A binder for this site on the DUF4286 domain-containing protein from Nocardia had to reconcile two kinds of chemistry. Helix and strand residues presented a largely nonpolar patch, while the neighbouring loops offered charged side chains and exposed backbone, groups that are costly to take out of water unless they find a partner. The binder was a nanobody, varied through a ranked series of mutants, each made from the current lead and compared with it. All structures and binding outcomes here were computed, and none was measured.

Target sequence: MQMMVFSTPREGMDDEYNTWYNEVHIPELLQIDGLKSCSRYRAAEMEGQGATHRYLAVYEIDGDPEAVFKQMRENSVSGRSTLSPALDPRATQVTFWEPIQ

Starting nanobody: EVQLVESGGGVVQPGGSLRLSCAASGFSLRLYVMYWYRQAAGIERELIAYIDVFGYTDYVDSVKGRFTISRDNSENTMYLQMNSLRAEDTGLYYCARPDYRKGGRDPDAEEYFHWGQGTLVTVSS

This is the structural model for those sequences.
Amino acid sequence: MQMMVFSTPREGMDDEYNTWYNEVHIPELLQIDGLKSCSRYRAAEMEGQGATHRYLAVYEIDGDPEAVFKQMRENSVSGRSTLSPALDPRATQVTFWEPIQ
Amino acid sequence: EVQLVESGGGVVQPGGSLRLSCAASGFSLRLYVMYWYRQAAGIERELIAYIDVFGYTDYVDSVKGRFTISRDNSENTMYLQMNSLRAEDTGLYYCARPDYRKGGRDPDAEEYFHWGQGTLVTVSS
Repeated sequence: MQMMVFSTPREGMDDEYNTWYNEVHIPELLQIDGLKSCSRYRAAEMEGQGATHRYLAVYEIDGDPEAVFKQMRENSVSGRSTLSPALDPRATQVTFWEPIQ
Repeated sequence: EVQLVESGGGVVQPGGSLRLSCAASGFSLRLYVMYWYRQAAGIERELIAYIDVFGYTDYVDSVKGRFTISRDNSENTMYLQMNSLRAEDTGLYYCARPDYRKGGRDPDAEEYFHWGQGTLVTVSS
């Protein structure tokens, strides 16, 4: 199972966002059982592509995605997750994907 | 069909408390950023709080420390706990959900949200 997170940071804060994401956010998230890896991507500069967000994070989930999602929420509520001022939750979309085969 | 139904509004004295509910149907509330807005008479709706998919919350300064947004995924319902109410909190309170079918448009554009009917809060001095 993959969790794909599309995001655009707050205006002018891309460098802060990417530093926090790579150095703080991913290491904290990867401590969660069943969250195996994260690969990050930037929208390519392709004319006419129509990308809706500037960044994509692809998380590999092994096991029960509901248990992983629940643990992520618990970490957020308890303060075990470190927030960035660059994060814009209103420009963040979370989706879940299964392999076809 | 996406529906949002607010409830829990009423008349309260300054310093009092209310809990608003937003019952959602036609979608899973836990998968969306959810918003609370309010509208005083003769004024445009203003954003007051939101909760994201992971439970991160944020509030406008005028309600910070007094209002708490939460959700119950098993009941598909969002809440707004309102404490230490003031006369300026009087207004019609709406919950809202983004409409992602409009494809990557600015989520601040309210024309792309699904809205409830609102619930009236009156703080009488």

In the starting model, the nanobody's Leu31, Val53 and Phe54 gathered around target Phe69, and its Arg30 formed a salt bridge with target Glu66. Binder Tyr35, Tyr50 and Pro107 lay against target Arg90, while Tyr100 of CDR3 rested on target Gln93.

The first mutant, D52A in CDR2, greatly improved predicted binding. Both the old aspartate and the new alanine lay against target Pro89, so the likely benefit was the removal of a carboxylate from beside a nonpolar ring that could offer it no hydrogen bond. Nearby contacts also rearranged, with binder Val33 reaching target Arg90 and binder Phe54 reaching target Arg73. This mutant became the current lead.

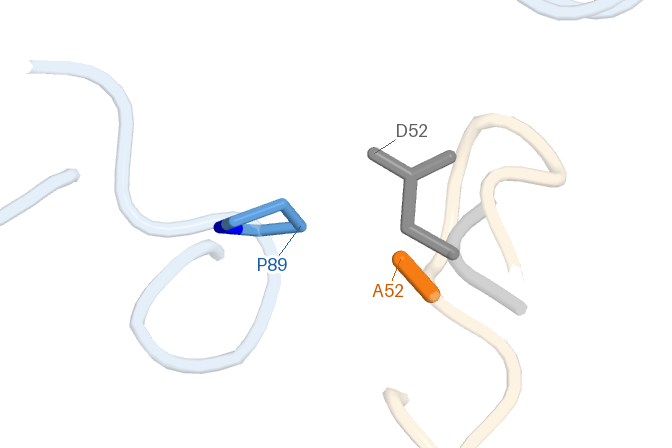
D52A beside target Pro89, with the old side chain in gray, the new one in orange and target residues in blue. These views use one predicted model apiece and draw its polar contacts as dashes; the description keeps to bonds found in a majority of the models.

Y50D/V53D scored far below the current lead. In CDR2, Tyr50 had leaned on target Arg90, and Val53 on target Phe69 and Val94. The mutant could not be placed reliably, so its contacts were unknown. Putting charge against nonpolar side chains was a plausible cause, but the two edits could not be separated.

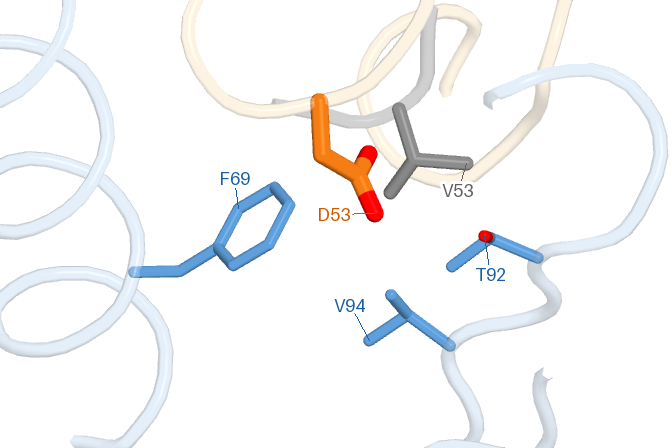
V53D with target Phe69, Thr92 and Val94.

With G104F in CDR3, predicted binding was essentially unchanged. The glycine had only grazed target Ala51 and Thr52, whereas the phenylalanine settled on target Arg90 and Ala91. Binder Pro107 lost its own contact with that alanine, so the ring may simply have traded one contact for another. The edit was not kept.

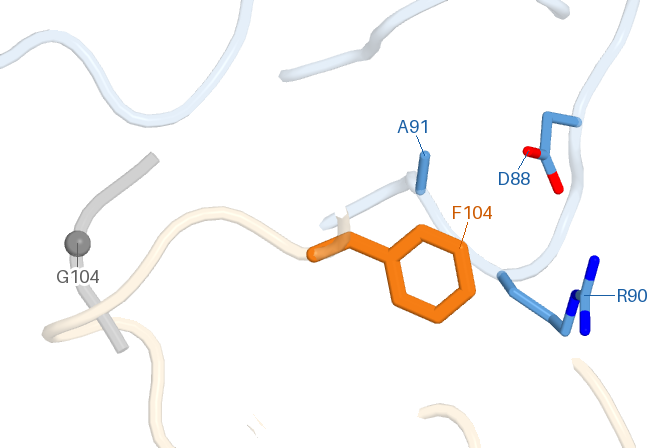
G104F near target Asp88, Arg90 and Ala91, with the old binder laid onto the new pose.

R30S/D108L was predicted to be tolerated. It removed the salt bridges from binder Arg30 to target Glu66 and from binder Asp108 to target Arg90. The serine hardly reached target Phe69, while the leucine lay along Arg90. Because Asp108 had also sat near the like charge of target Asp88, relief of that repulsion and the new packing may have offset the losses. The current lead stayed as it was.

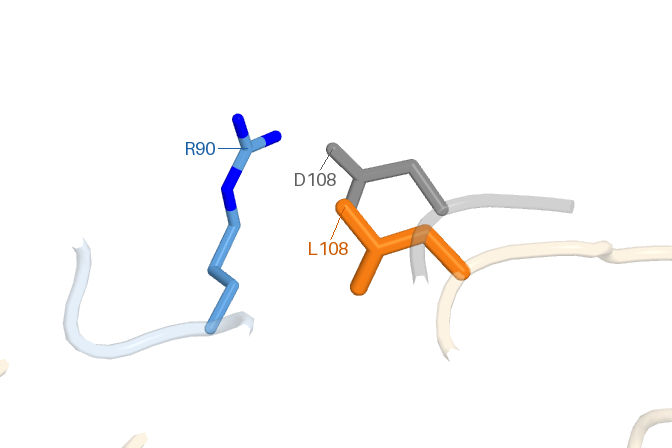
D108L beside target Arg90.

Predicted affinity decreased sharply with F54N/D108Y. Binder Phe54 had nestled among target Val5, Phe69, Met72, Arg73 and Val94, and binder Asp108 had paired with target Arg90. No trustworthy binding mode emerged for the mutant. A small amide would be a poor substitute for a ring in such oily surroundings, though the tyrosine may have contributed too.

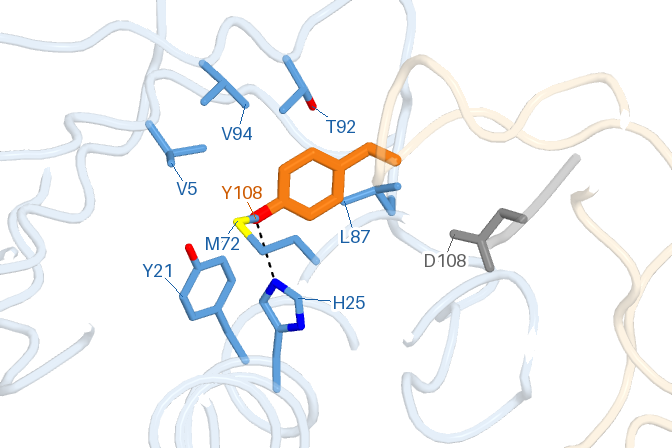
D108Y with target Val5, Tyr21, His25, Met72, Leu87, Thr92 and Val94, the old binder superposed on the new pose.

V53D/Y100T was predicted to be severely damaging. Binder Val53 had covered target Phe69 and Val94, while binder Tyr100 had touched target Thr52, His53 and Gln93 and hydrogen-bonded to the backbone of Thr92. The new complex was too uncertain to interpret. Both mutants carrying Asp53 had now fared badly, which suggested that this patch disfavoured charge, although neither isolated the edit.

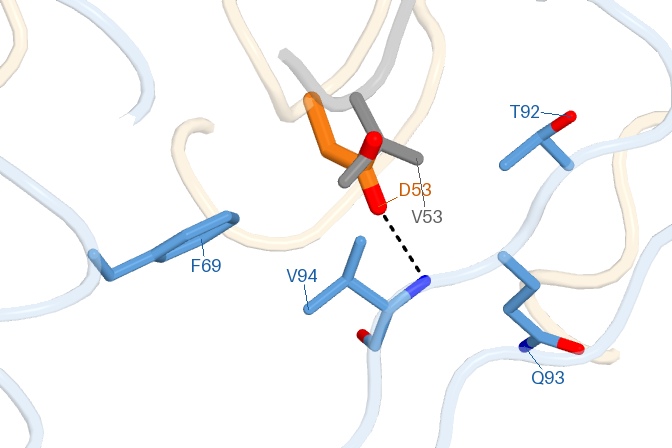
V53D with target Phe69, Thr92, Gln93 and Val94.

R30P/Y35F, both in CDR1, reduced predicted binding. The proline gave up the salt bridge to target Glu66 and found no stable contact, while the phenylalanine kept the tyrosine's contact with target Arg90 and added Pro89. The nanobody shifted on the target, and its Leu31 left target Phe69. Proline's restricted backbone may have altered the loop, but either edit could have been responsible.

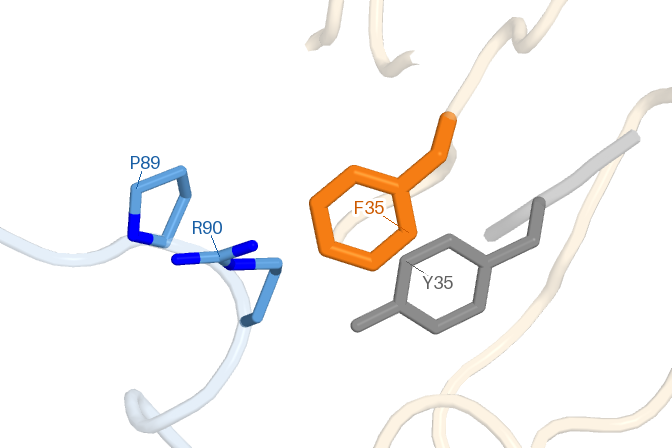
Y35F beside target Pro89 and Arg90.

The single edit F54Y scored below the current lead. The tyrosine still met target Phe69, Met72 and Val94, but lost the phenylalanine's contacts with target Val5 and Arg73. Since the two side chains differ only by a hydroxyl, this mostly nonpolar pocket probably had neither room nor a partner for a polar tip.

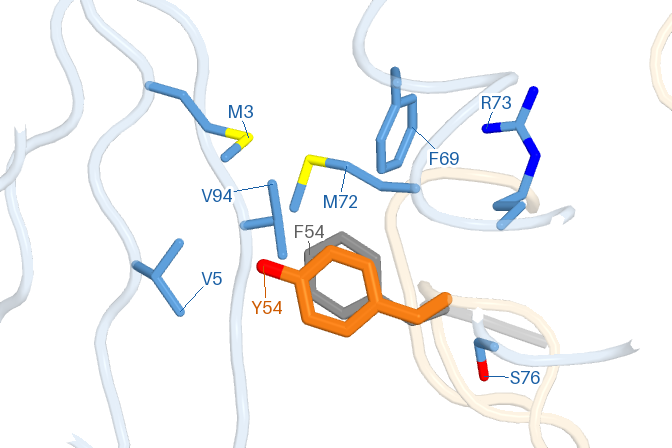
F54Y among target Met3, Val5, Phe69, Met72, Arg73, Ser76 and Val94.

Y100H/R105I left predicted binding about the same. Histidine replaced the tyrosine's broader contacts with packing and a hydrogen bond to target Gln93, which perhaps compensated for the smaller ring. Binder position 105 was peripheral in these models, where arginine skimmed target Ala51 and Thr52 and isoleucine skimmed only the latter. Neither edit was carried forward.

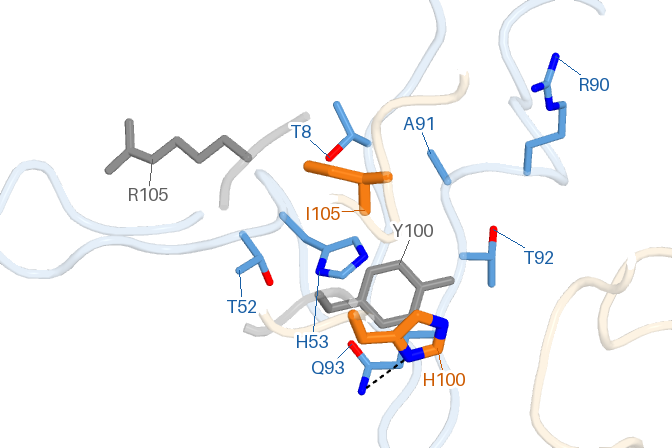
Y100H/R105I with target Thr8, Thr52, His53, Arg90, Ala91, Thr92 and Gln93.

A52G was predicted to be tolerated. Without the methyl group, the residue scarcely reached target Pro89, but binder Tyr50 moved against that proline and binder Tyr56 gained a hydrogen bond to target Ser76. The similar showing of glycine and alanine supported the idea that losing the aspartate was what had mattered. The current lead kept Ala52.

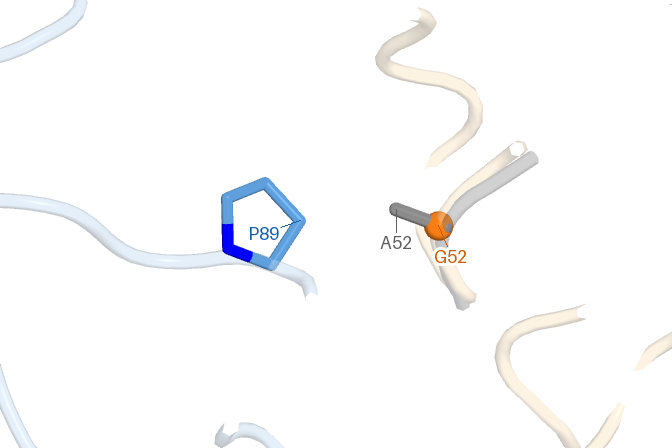
A52G beside target Pro89.

Y35L/Y100F was predicted to boost binding substantially. In CDR1, leucine lay against target Arg90 as the tyrosine had. In CDR3, phenylalanine gave up the hydrogen bond to the backbone of target Thr92 and packed against that residue, along with target His53 and Gln93. Binder Val33 and Tyr50 switched from target Arg90 to Pro89, which binder Ala52 no longer touched. The slimmer side chains may have let this target loop seat more comfortably. Both edits joined D52A in the new current lead.

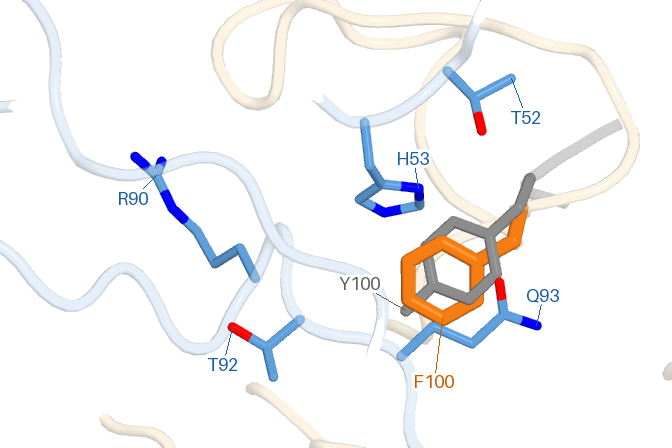
Y100F with target Thr52, His53, Arg90, Thr92 and Gln93.

P98Y, near the start of CDR3, scored far below this new lead. The proline had pressed against target Arg90, whereas the much larger tyrosine made only glancing contact, and binder Leu35 lost its hold on the same arginine. Proline's compact, rigid ring probably helped shape the surface that received it.

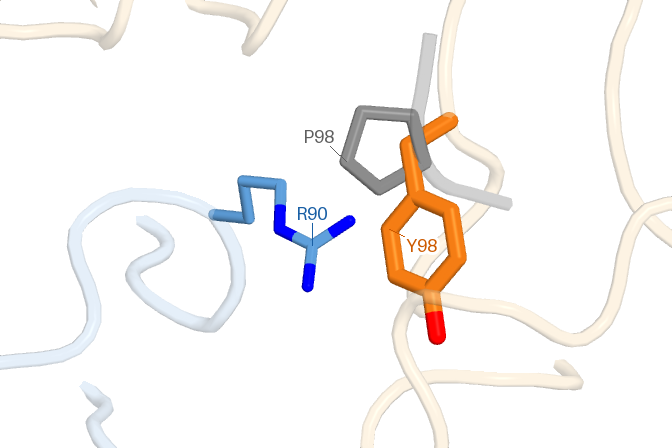
P98Y beside target Arg90.

R30S/D108L, now made in the lead carrying Leu35 and Phe100, strongly reduced predicted binding. The salt bridges to target Glu66 and Arg90 disappeared, leaving the serine brushing target Phe69 and Arg73 and the leucine against target Arg90 and Ala91. In this lead, binder Asp108 had shown no close approach to target Asp88, so there may have been no repulsion to relieve. The pair's earlier tolerance had evidently depended on the surrounding residues.

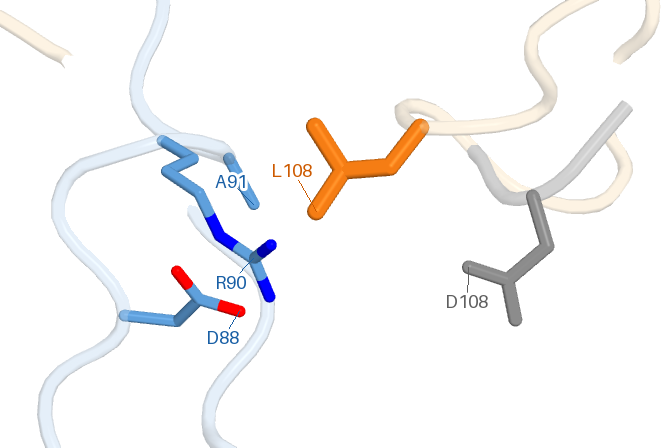
D108L near target Asp88, Arg90 and Ala91, with the old binder overlaid on the new pose.

With F100T/R105N, predicted affinity decreased steeply. Threonine retained the contact with target Gln93 but lost the ring's contacts with target His53 and Thr92. Asparagine still hydrogen-bonded to the target backbone, at Ala51 and His53 where arginine had used Gly50 and Ala51. Binder Tyr112 also came away from target Arg90. The missing ring seemed the likelier cause, though this pair alone could not establish that.

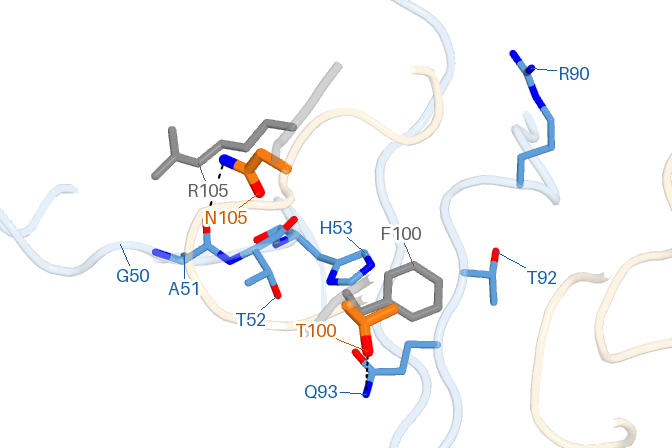
F100T/R105N with target Gly50, Ala51, Thr52, His53, Arg90, Thr92 and Gln93.

The reversion L35Y was predicted to diminish binding. Either side chain touched target Arg90, but with tyrosine, binder Pro98 lost that arginine, binder Val33 left target Pro89, and binder Arg105 lost its hydrogen bond to the backbone of target Ala51. This isolated a contribution from Leu35, probably because its smaller size let the neighbouring residues close in.

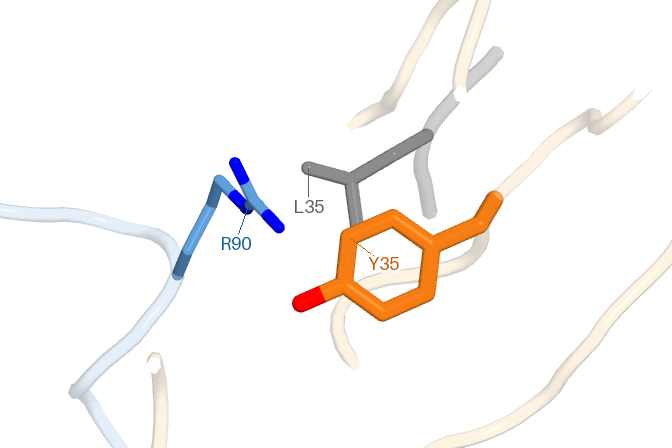
L35Y beside target Arg90.

P107E in CDR3 scored below the current lead. The proline had rested on target Arg90, and the glutamate, despite its complementary charge, hardly engaged it. Hydrogen bonds from binder Arg105 and Tyr112 to the target backbone were lost too, suggesting that the proline had held CDR3 in a useful shape.

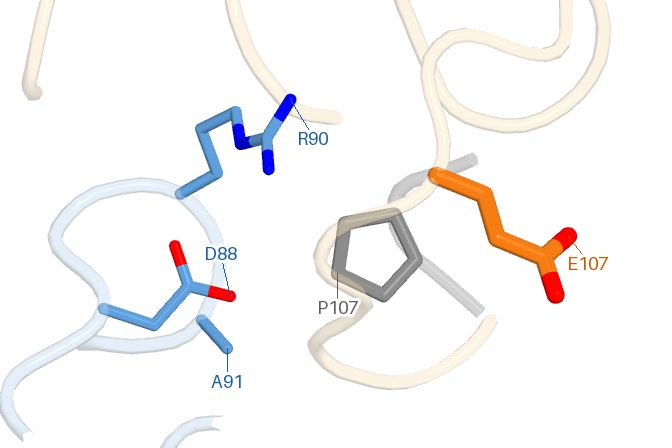
P107E with target Asp88, Arg90 and Ala91.

F100N was predicted to be highly damaging. Like threonine, asparagine reached target Gln93 but not target His53 or Thr92. Binder Tyr112 again parted from target Arg90, and binder Arg105 lost its bond to target Ala51. As a lone edit, this showed that position 100 mattered in its own right, and the ring appeared both to cover the target and to brace the rest of CDR3.

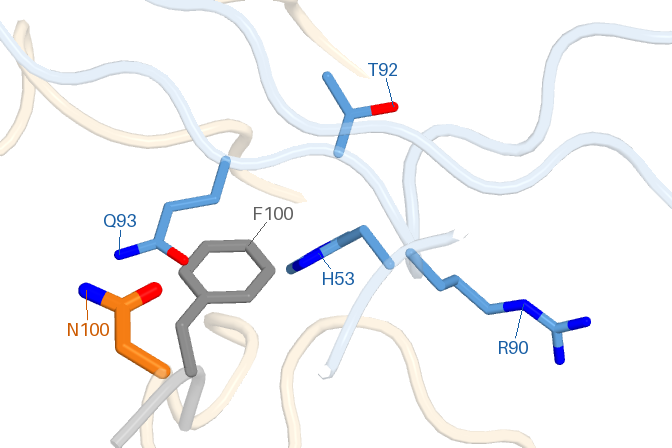
F100N with target His53, Arg90, Thr92 and Gln93.

The best design overall carried Y35L/D52A/Y100F. It scored far above the starting nanobody, and its interface was predicted with confidence.

Final nanobody: EVQLVESGGGVVQPGGSLRLSCAASGFSLRLYVMLWYRQAAGIERELIAYIAVFGYTDYVDSVKGRFTISRDNSENTMYLQMNSLRAEDTGLYYCARPDFRKGGRDPDAEEYFHWGQGTLVTVSS

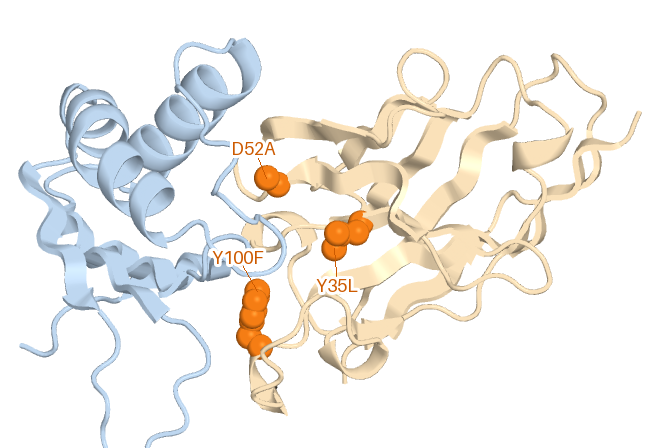
The whole final complex, with the target in pale blue, the binder in pale orange and side chains that differ from the start as orange spheres.

The predictions favoured a binder that covered the target's nonpolar patch and enclosed its Arg90. Against target Phe69, Met72 and Val94, that meant nonpolar side chains in CDR2, with valine at 53 and phenylalanine at 54. Beside target Pro89, binder position 52 did best small and uncharged. Position 100 called for a ring over target His53, Thr92 and Gln93, with phenylalanine in the best design. Around target Arg90, the models preferred leucine to tyrosine at binder position 35 and favoured keeping Pro98 and Pro107, with binder Tyr112 and Phe113 completing the enclosure.

The best design also retained salt bridges from its Arg30 and Asp108, and removing both from it was costly. The changes to avoid, on these predictions, were acidic or polar groups facing the nonpolar patch, aspartate at 52, short polar side chains at 100, and bulky or charged replacements for the two CDR3 prolines.